Designing an antibody against an addiction module antidote protein

The target is an addiction module antidote protein from Anaerobiospirillum thomasii. Its binding site combines a loop near the N-terminus with the surface of neighboring helices. The binder is an antibody Fv.

Target sequence: MPWPTRPSIDFINIDEDCICLLNDALKTKDLKYVLTTLCVLARYKGMSKIAKESNTNRAHLYKILSENGNPSAKKLMQIMDVLGIELSATLKKHNNLKAI

Starting design: VH: DVQLQESGPSLVKPSQTLSLTCSVTGDSVSSNLNSWIRKFPGNRLEYMGFVNYKGKTKYNPSLKSRISITRDTSKNQYYLDLNSVTTEDTATYYCANKYFAYWGQGTLVTVSA VL: DIVLTQSPATLSVTPGNSVSLSCRASQSIYIFLHWYQQKSHESPRLLIKYISRLLSGIPSRFSGSGSGTDFTLSINSVETEDFGMYFCQQLYTSNPTFGGGTKLEIK

Structure prediction before any mutation:
Amino acid sequence: MPWPTRPSIDFINIDEDCICLLNDALKTKDLKYVLTTLCVLARYKGMSKIAKESNTNRAHLYKILSENGNPSAKKLMQIMDVLGIELSATLKKHNNLKAI
Amino acid sequence: DVQLQESGPSLVKPSQTLSLTCSVTGDSVSSNLNSWIRKFPGNRLEYMGFVNYKGKTKYNPSLKSRISITRDTSKNQYYLDLNSVTTEDTATYYCANKYFAYWGQGTLVTVSA
Amino acid sequence: DIVLTQSPATLSVTPGNSVSLSCRASQSIYIFLHWYQQKSHESPRLLIKYISRLLSGIPSRFSGSGSGTDFTLSINSVETEDFGMYFCQQLYTSNPTFGGGTKLEIK
């Protein structure tokens, strides 16, 4: 089987789209999509810079953000923090959790 | 108020070079992804290539030996040159920028002897 | 190259009814799929980015869904202005390919 390639960053308007891309990837509940999107964001901001600020190197950051990566939750949180991303949570859409 | 307008010949003979200009107003070629796309008879769209804000180019591999995309930031224009055309290059040619958000109206180019 | 297969090739619908247009990719393109509308004698118009993100000014009767290889454009309560061609496009690779299109026409 051919190996999946990384997405091209040439056709993605990161300045306008970065948060919606990540949110869309998270909705899939598939780590491959999340890691691929984080890789796009890290490449856009400078892979060597993001790696250094998250206490790793460029080669390792590519490896853990690949579709076959399995970084710890701690490492994911660190990478998102370095990218300037703040997570928040919402309940799934149903009506039984809201006060009337 | 971003506008793109294609200009160039409507008829080109086989083996010649097809040369088109995209004139841009309301946005800057120097800060954009500036693309060319064509639509064949029968409604098939084909991405051709880009020149971006850094002057980097990338081309559709099927056109790579024949295509050149350039820009002139002082005129706010970018260009398509397609060499060695055949009748199979007959299509409507579009320029597009802002990551395909804005398109010109298109220009039909016929390649015929 | 990634092939996008759109179906059906032609879809006839009475205004007021709802439709779904299919786009299938030859391999996973994750979320990197856009949808375009092209009416007769007009340029393509970008409708939806990244599967489901409607551009500003696009009517809310349009929606997108899917993931990976199977994608759908839905139009709830088709209006007469919606007739025309619809194309999907993948932006996952350095050669962003388009689907063959679906013609939406009045029944």

Numbering runs sequentially along each chain rather than following an antibody scheme. All structures and effects on binding are computed, not measured.

In the starting model, aromatic and aliphatic side chains from both antibody chains surround target F11, while heavy-chain K56 and K58 form salt bridges with target D10. The light chain also reaches the helices, at target D17, L21 and Y33. Each candidate is built from the best design so far and compared with it, and its mutations are kept only if it improves on that design.

The first candidate, heavy-chain L33->V, shortens a side chain that rests against target F11. The predicted effect is neutral. Valine still reaches F11, which suggests that this contact does not need the full length of leucine.

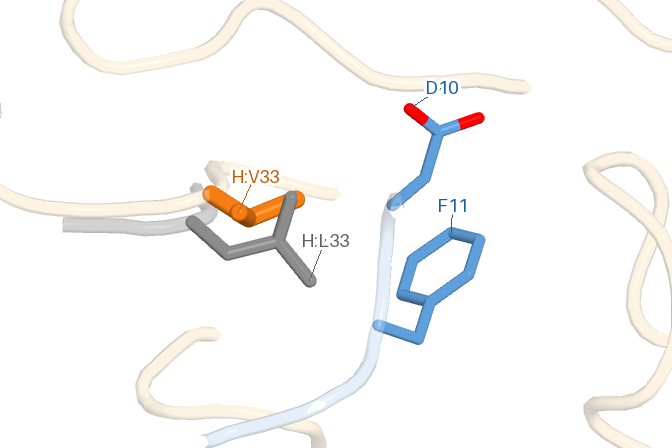
Heavy-chain L33->V near target D10 and F11, with the old side chain in gray, the new one in orange and target residues in blue. Throughout, dashed lines are the polar contacts of just the one model drawn; the description keeps to bonds found in a majority of the models.

Light-chain Y30->R replaces a tyrosine that lies against target K32 and Y33 and hydrogen-bonds to target E67. It scores about level with the starting design. Arginine contacts target T36, S66 and E67 and bonds to the backbone of target L65, while light-chain G68 loses its backbone hydrogen bond to target Y33. The gains and losses may cancel.

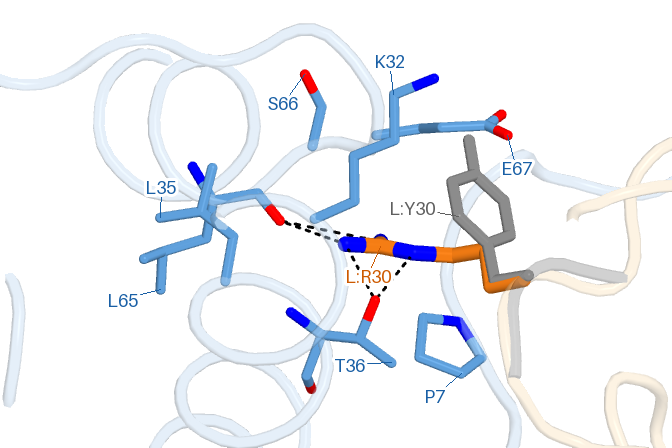
Light-chain Y30->R near target T36, L65, S66 and E67, with the old binder superimposed on the new pose.

Light-chain Y30->L exchanges the same tyrosine, with its ring contacts and hydrogen bond, for a smaller aliphatic residue. This candidate is predicted to bind better and becomes the best design so far. Leucine settles against target T36, and the light-chain G68 bond is again lost. Since arginine also reaches T36, the advantage may lie in a more compact fit beside the helix.

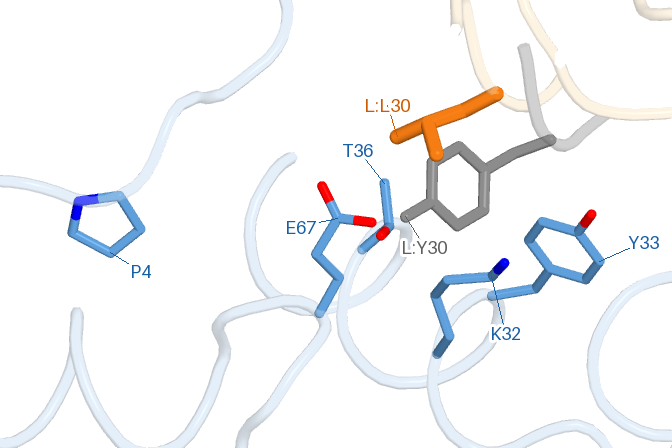
Light-chain Y30->L beside target K32, Y33, T36 and E67.

Next, light-chain L30->S is paired with light-chain Y92->W. The leucine contacts target T36, while the tyrosine lies along target T5, R6 and P7 and shares a backbone hydrogen bond with target S8. Predicted binding hardly changes, so neither mutation is kept. Serine only grazes the helix, whereas tryptophan preserves the loop contacts and bonds to the backbone of target P4. One change may offset the other, or both may be harmless.

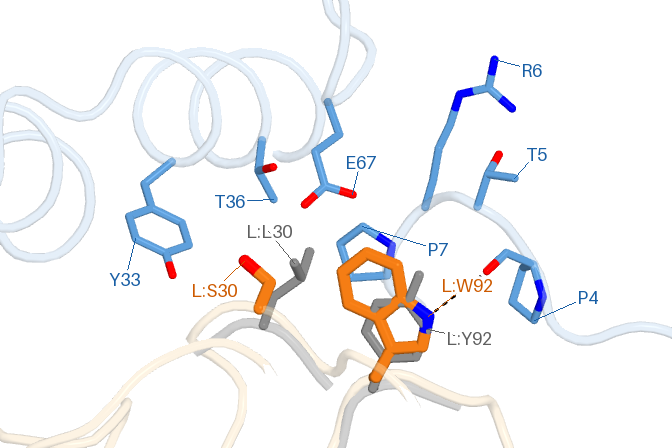
Light-chain L30->S and Y92->W with target P4, R6, P7, Y33 and T36.

Heavy-chain Y99->S removes a CDR-H3 ring that spans target F11, I12 and N13. The predicted effect is negative. Serine touches F11 and bonds to its backbone but misses the other two residues, and heavy-chain K56 loses its salt bridge to target D10. A hydrogen bond apparently cannot replace the ring's broad surface.

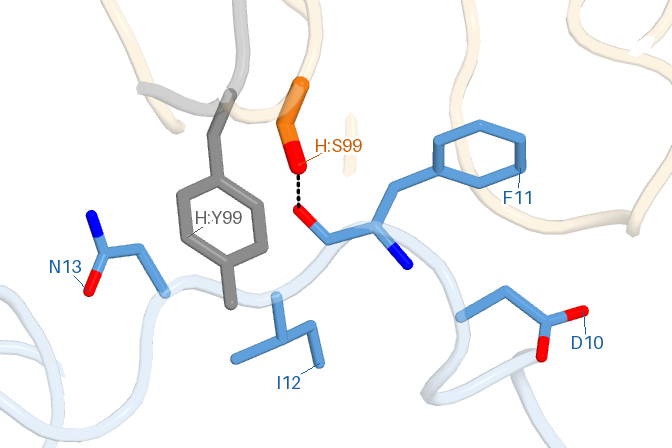
Heavy-chain Y99->S beside target D10, F11, I12 and N13.

Another candidate combines heavy-chain Y99->K with light-chain K49->H and S94->T. The tyrosine covers target F11 through N13, light-chain K49 pairs with target D17, and the serine skims target S8 and F11. It scores below the best design so far. The new lysine touches target N13 and pairs with target E16, which loses its salt bridge to heavy-chain K98, and histidine scarcely reaches D17. Losing the ring or the D17 salt bridge could each be responsible.

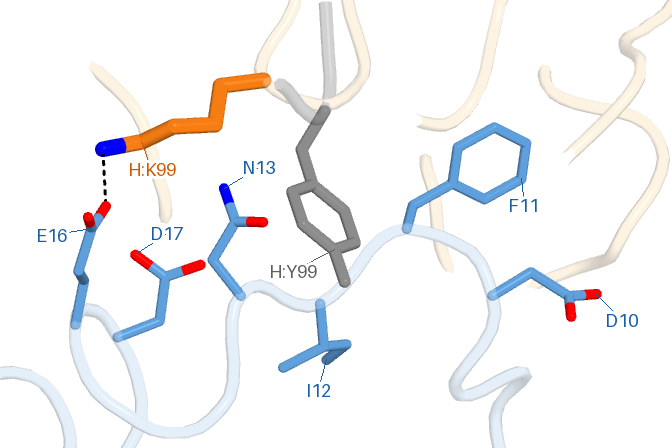
Heavy-chain Y99->K with target F11, N13, E16 and D17.

Heavy-chain F100->Y adds a hydroxyl to another ring that contacts target F11. It is predicted to bind about equally well, and phenylalanine stays. Tyrosine makes the same contact, and its hydroxyl appears to find no partner on the target.

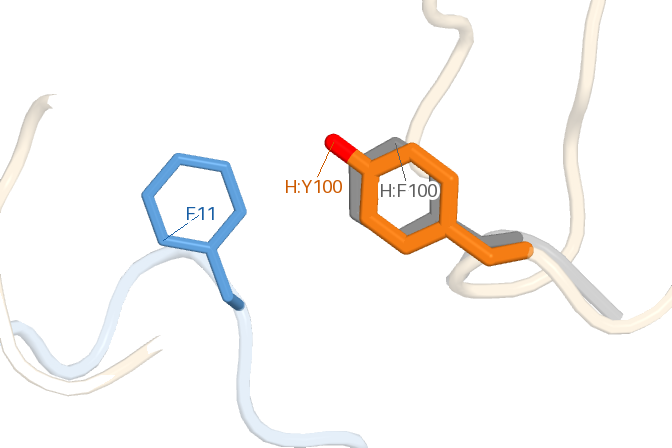
Heavy-chain F100->Y next to target F11.

Light-chain Y50->D changes a CDR-L2 residue that hydrogen-bonds to target D17 and presses against both D17 and L21. The predicted effect is strongly negative. Aspartate retains only the L21 contact, and two other links disappear, from heavy-chain K98 to target E16 and from light-chain R53 to the backbone of target C20. A likely cause is that a carboxylate near acidic D17 brings repulsion where the tyrosine offers a donor and a broad ring.

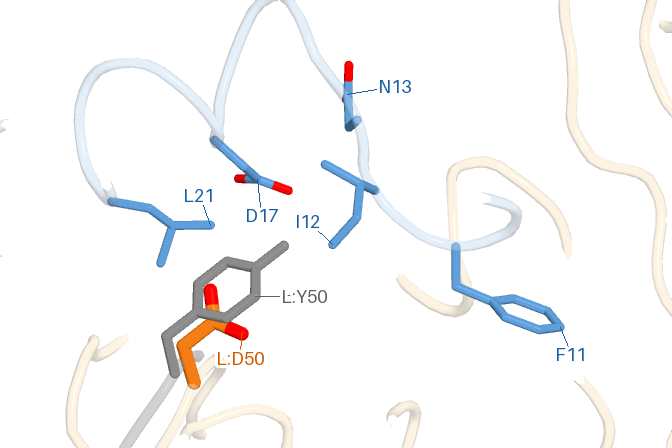
Light-chain Y50->D near target N13, D17 and L21.

Heavy-chain F50->E and light-chain L30->H come together. The phenylalanine lies against target D10 and F11, and the leucine against target T36. The pair scores far below the best design so far. The complex cannot be modelled reliably, so there are no new contacts to interpret. An acid beside D10 and F11 is chemically unpromising, but the histidine may also contribute.

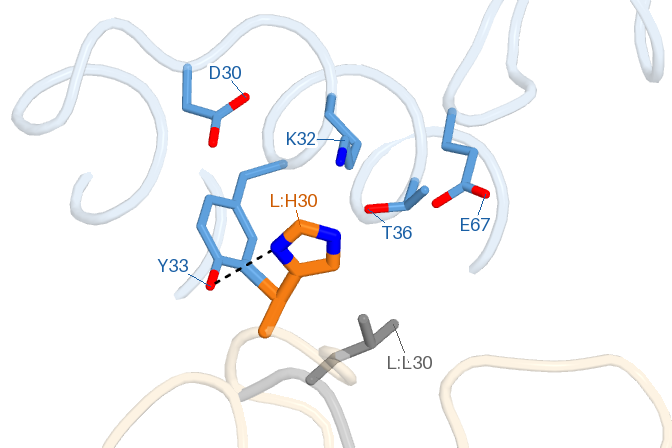
Light-chain L30->H with target K32, Y33, T36 and E67.

Light-chain S94->T is now tested alone, at a position that only brushes target S8 and F11. The predicted effect is neutral, and serine is retained. Threonine is just as peripheral, which suggests that the other two mutations account for the earlier triple candidate's decline.

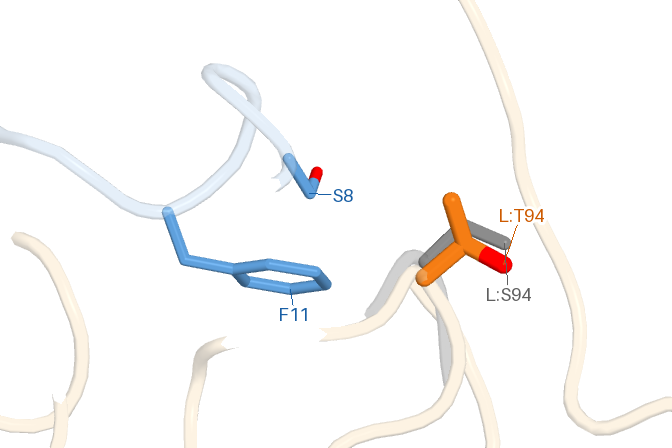
Light-chain S94->T near target S8 and F11.

The next candidate carries heavy-chain F50->H with light-chain L91->E and Y92->P. The phenylalanine touches target D10 and F11, the leucine touches F11, and the tyrosine follows the target loop from T5 to S8. It is predicted to bind far worse. No dependable binding geometry emerges, so any explanation rests on chemistry alone. Glutamate puts a charge beside a hydrophobic ring, and proline, having no amide hydrogen, may disrupt the backbone pairing with S8.

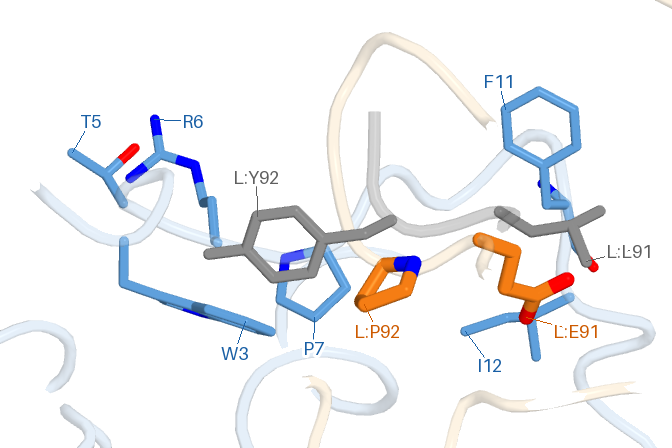
Light-chain L91->E and Y92->P with target T5, R6, P7 and F11.

Heavy-chain Y99->A cuts the side chain covering target F11, I12 and N13 down to a methyl group. This candidate scores below the best design so far. Alanine reaches only F11, and the salt bridge from heavy-chain K56 to target D10 is lost. The agreement with serine points to missing surface as the problem, whatever the polarity of the small replacement.

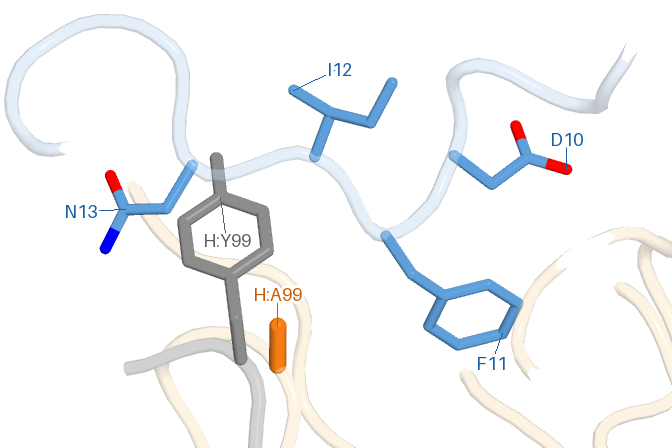
Heavy-chain Y99->A beside target D10, F11, I12 and N13.

Heavy-chain K58->A is combined with light-chain F32->I and L91->F. The lysine pairs with target D10, the phenylalanine contacts target P7, I12 and T36, and the leucine meets target F11. The predicted effect is negative. The new ring at light-chain 91 reaches both F11 and I12, but alanine makes no lasting contact and isoleucine only grazes I12. The losses probably outweigh the gain, though their shares cannot be separated.

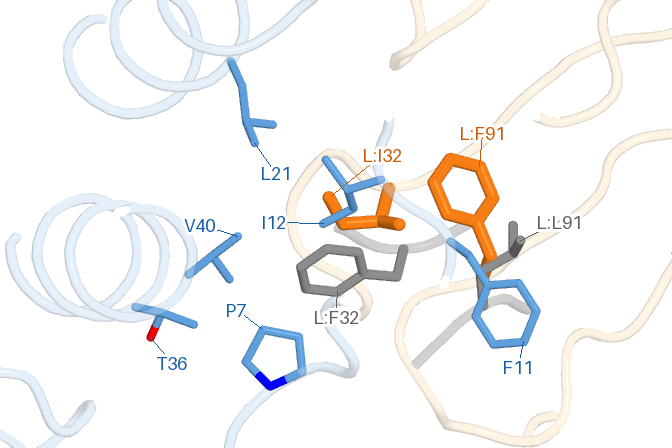
Light-chain F32->I and L91->F among target P7, F11, I12 and T36.

Heavy-chain Y53->S and Y99->G remove two rings, the first in glancing contact with target Y44 and the second lying across target F11 through N13. The candidate is predicted to bind worse. Neither new residue holds a steady contact, and heavy-chain K56 again parts from target D10. The earlier replacements of heavy-chain Y99 make the glycine the likelier cause.

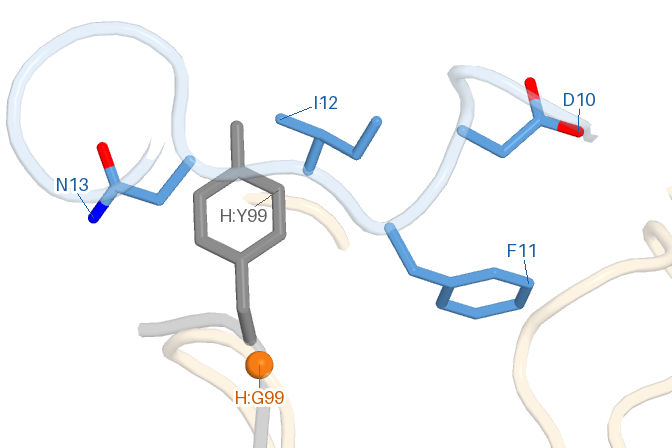
Heavy-chain Y99->G beside target D10, F11, I12 and N13.

Light-chain L91->I and Y92->E alter neighbors in CDR-L3, the leucine against target F11 and the tyrosine along target T5, R6 and P7. The predicted effect is positive, and both mutations join light-chain L30 in the best design so far. Isoleucine maintains the F11 contact. Glutamate keeps the contacts with R6 and P7 and the backbone bond to target S8, and adds a salt bridge to R6, which light-chain Q27 and T93 now also engage. Charge pairing is a plausible source of the gain, although neither mutation is tested alone.

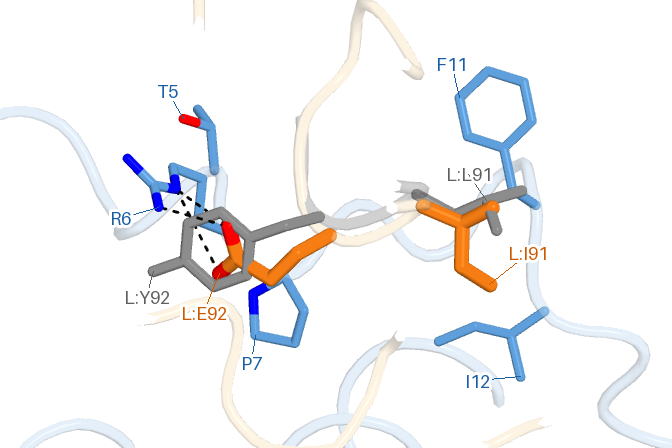
Light-chain L91->I and Y92->E with target R6, P7, F11 and I12.

Light-chain S94->R puts a long, charged side chain where serine lightly touches target S8 and F11. It scores about the same as the best design so far and is not kept. Arginine makes equally faint contact, so the position seems to contribute little.

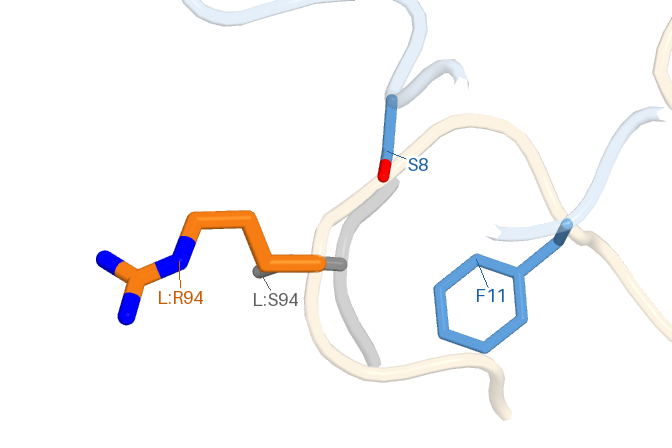
Light-chain S94->R near target S8 and F11.

Heavy-chain L33->Q and K98->N are tried with light-chain I31->Q. The leucine contacts target F11, the lysine forms a salt bridge with target E16, and the isoleucine rests on target Y33. This candidate is predicted to bind better, and all three mutations are kept. Each new amide makes a hydrogen bond: heavy-chain Q33 to the backbone of target D10, heavy-chain N98 to target N13, and light-chain Q31 to target T37. Light-chain G68 also regains its bond to target Y33. These polar matches may together explain the gain, but none can be credited individually.

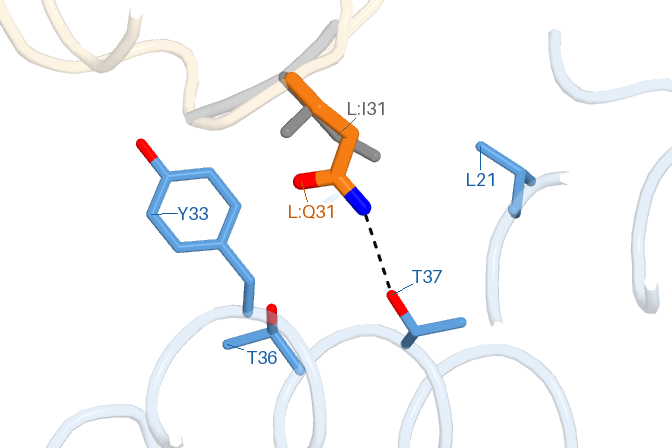
Light-chain I31->Q near target L21, Y33, T36 and T37.

That candidate is the best overall and is predicted to bind far better than the starting design. It carries heavy-chain L33->Q and K98->N, and light-chain Y30->L, I31->Q, L91->I and Y92->E.

Final design: VH: DVQLQESGPSLVKPSQTLSLTCSVTGDSVSSNQNSWIRKFPGNRLEYMGFVNYKGKTKYNPSLKSRISITRDTSKNQYYLDLNSVTTEDTATYYCANNYFAYWGQGTLVTVSA VL: DIVLTQSPATLSVTPGNSVSLSCRASQSILQFLHWYQQKSHESPRLLIKYISRLLSGIPSRFSGSGSGTDFTLSINSVETEDFGMYFCQQIETSNPTFGGGTKLEIK

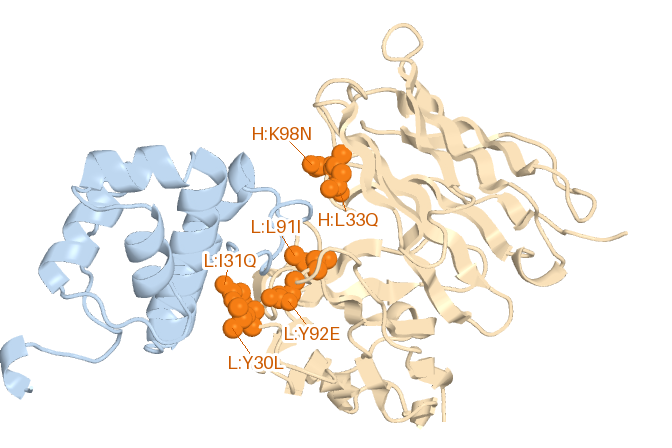
The final complex, with the target in pale blue, the binder in pale orange and side chains that differ from the start as orange spheres.

The predictions favor a binder that encloses target F11 in hydrophobic side chains, here heavy-chain Y47, F50, Y99 and F100 with light-chain I91 and P96. The case for a large ring is clearest at heavy-chain 99, which covers target F11 through N13, and tyrosine is also much preferred to aspartate at light-chain 50, facing target D17 and L21. Light-chain F32 appears worth keeping, though that evidence comes from combined mutations.

Around this core, the favored design matches the target's charges. Heavy-chain K56 and K58 meet target D10, light-chain K49 and R53 meet target D17 and D24 respectively, and light-chain E92 meets target R6 while its backbone pairs with target S8. Leucine suits light-chain 30 better than tyrosine or arginine does, and amides at heavy-chain 33 and 98 and light-chain 31 are favored as a set. Light-chain 94 tolerates the changes tried without benefiting from them.

The predictions argue against small residues at heavy-chain 99 and an acid facing target D17. With less certainty, they also discourage acids beside target D10 and F11, proline at light-chain 92, and removal of the lysines that pair with target D10 and D17.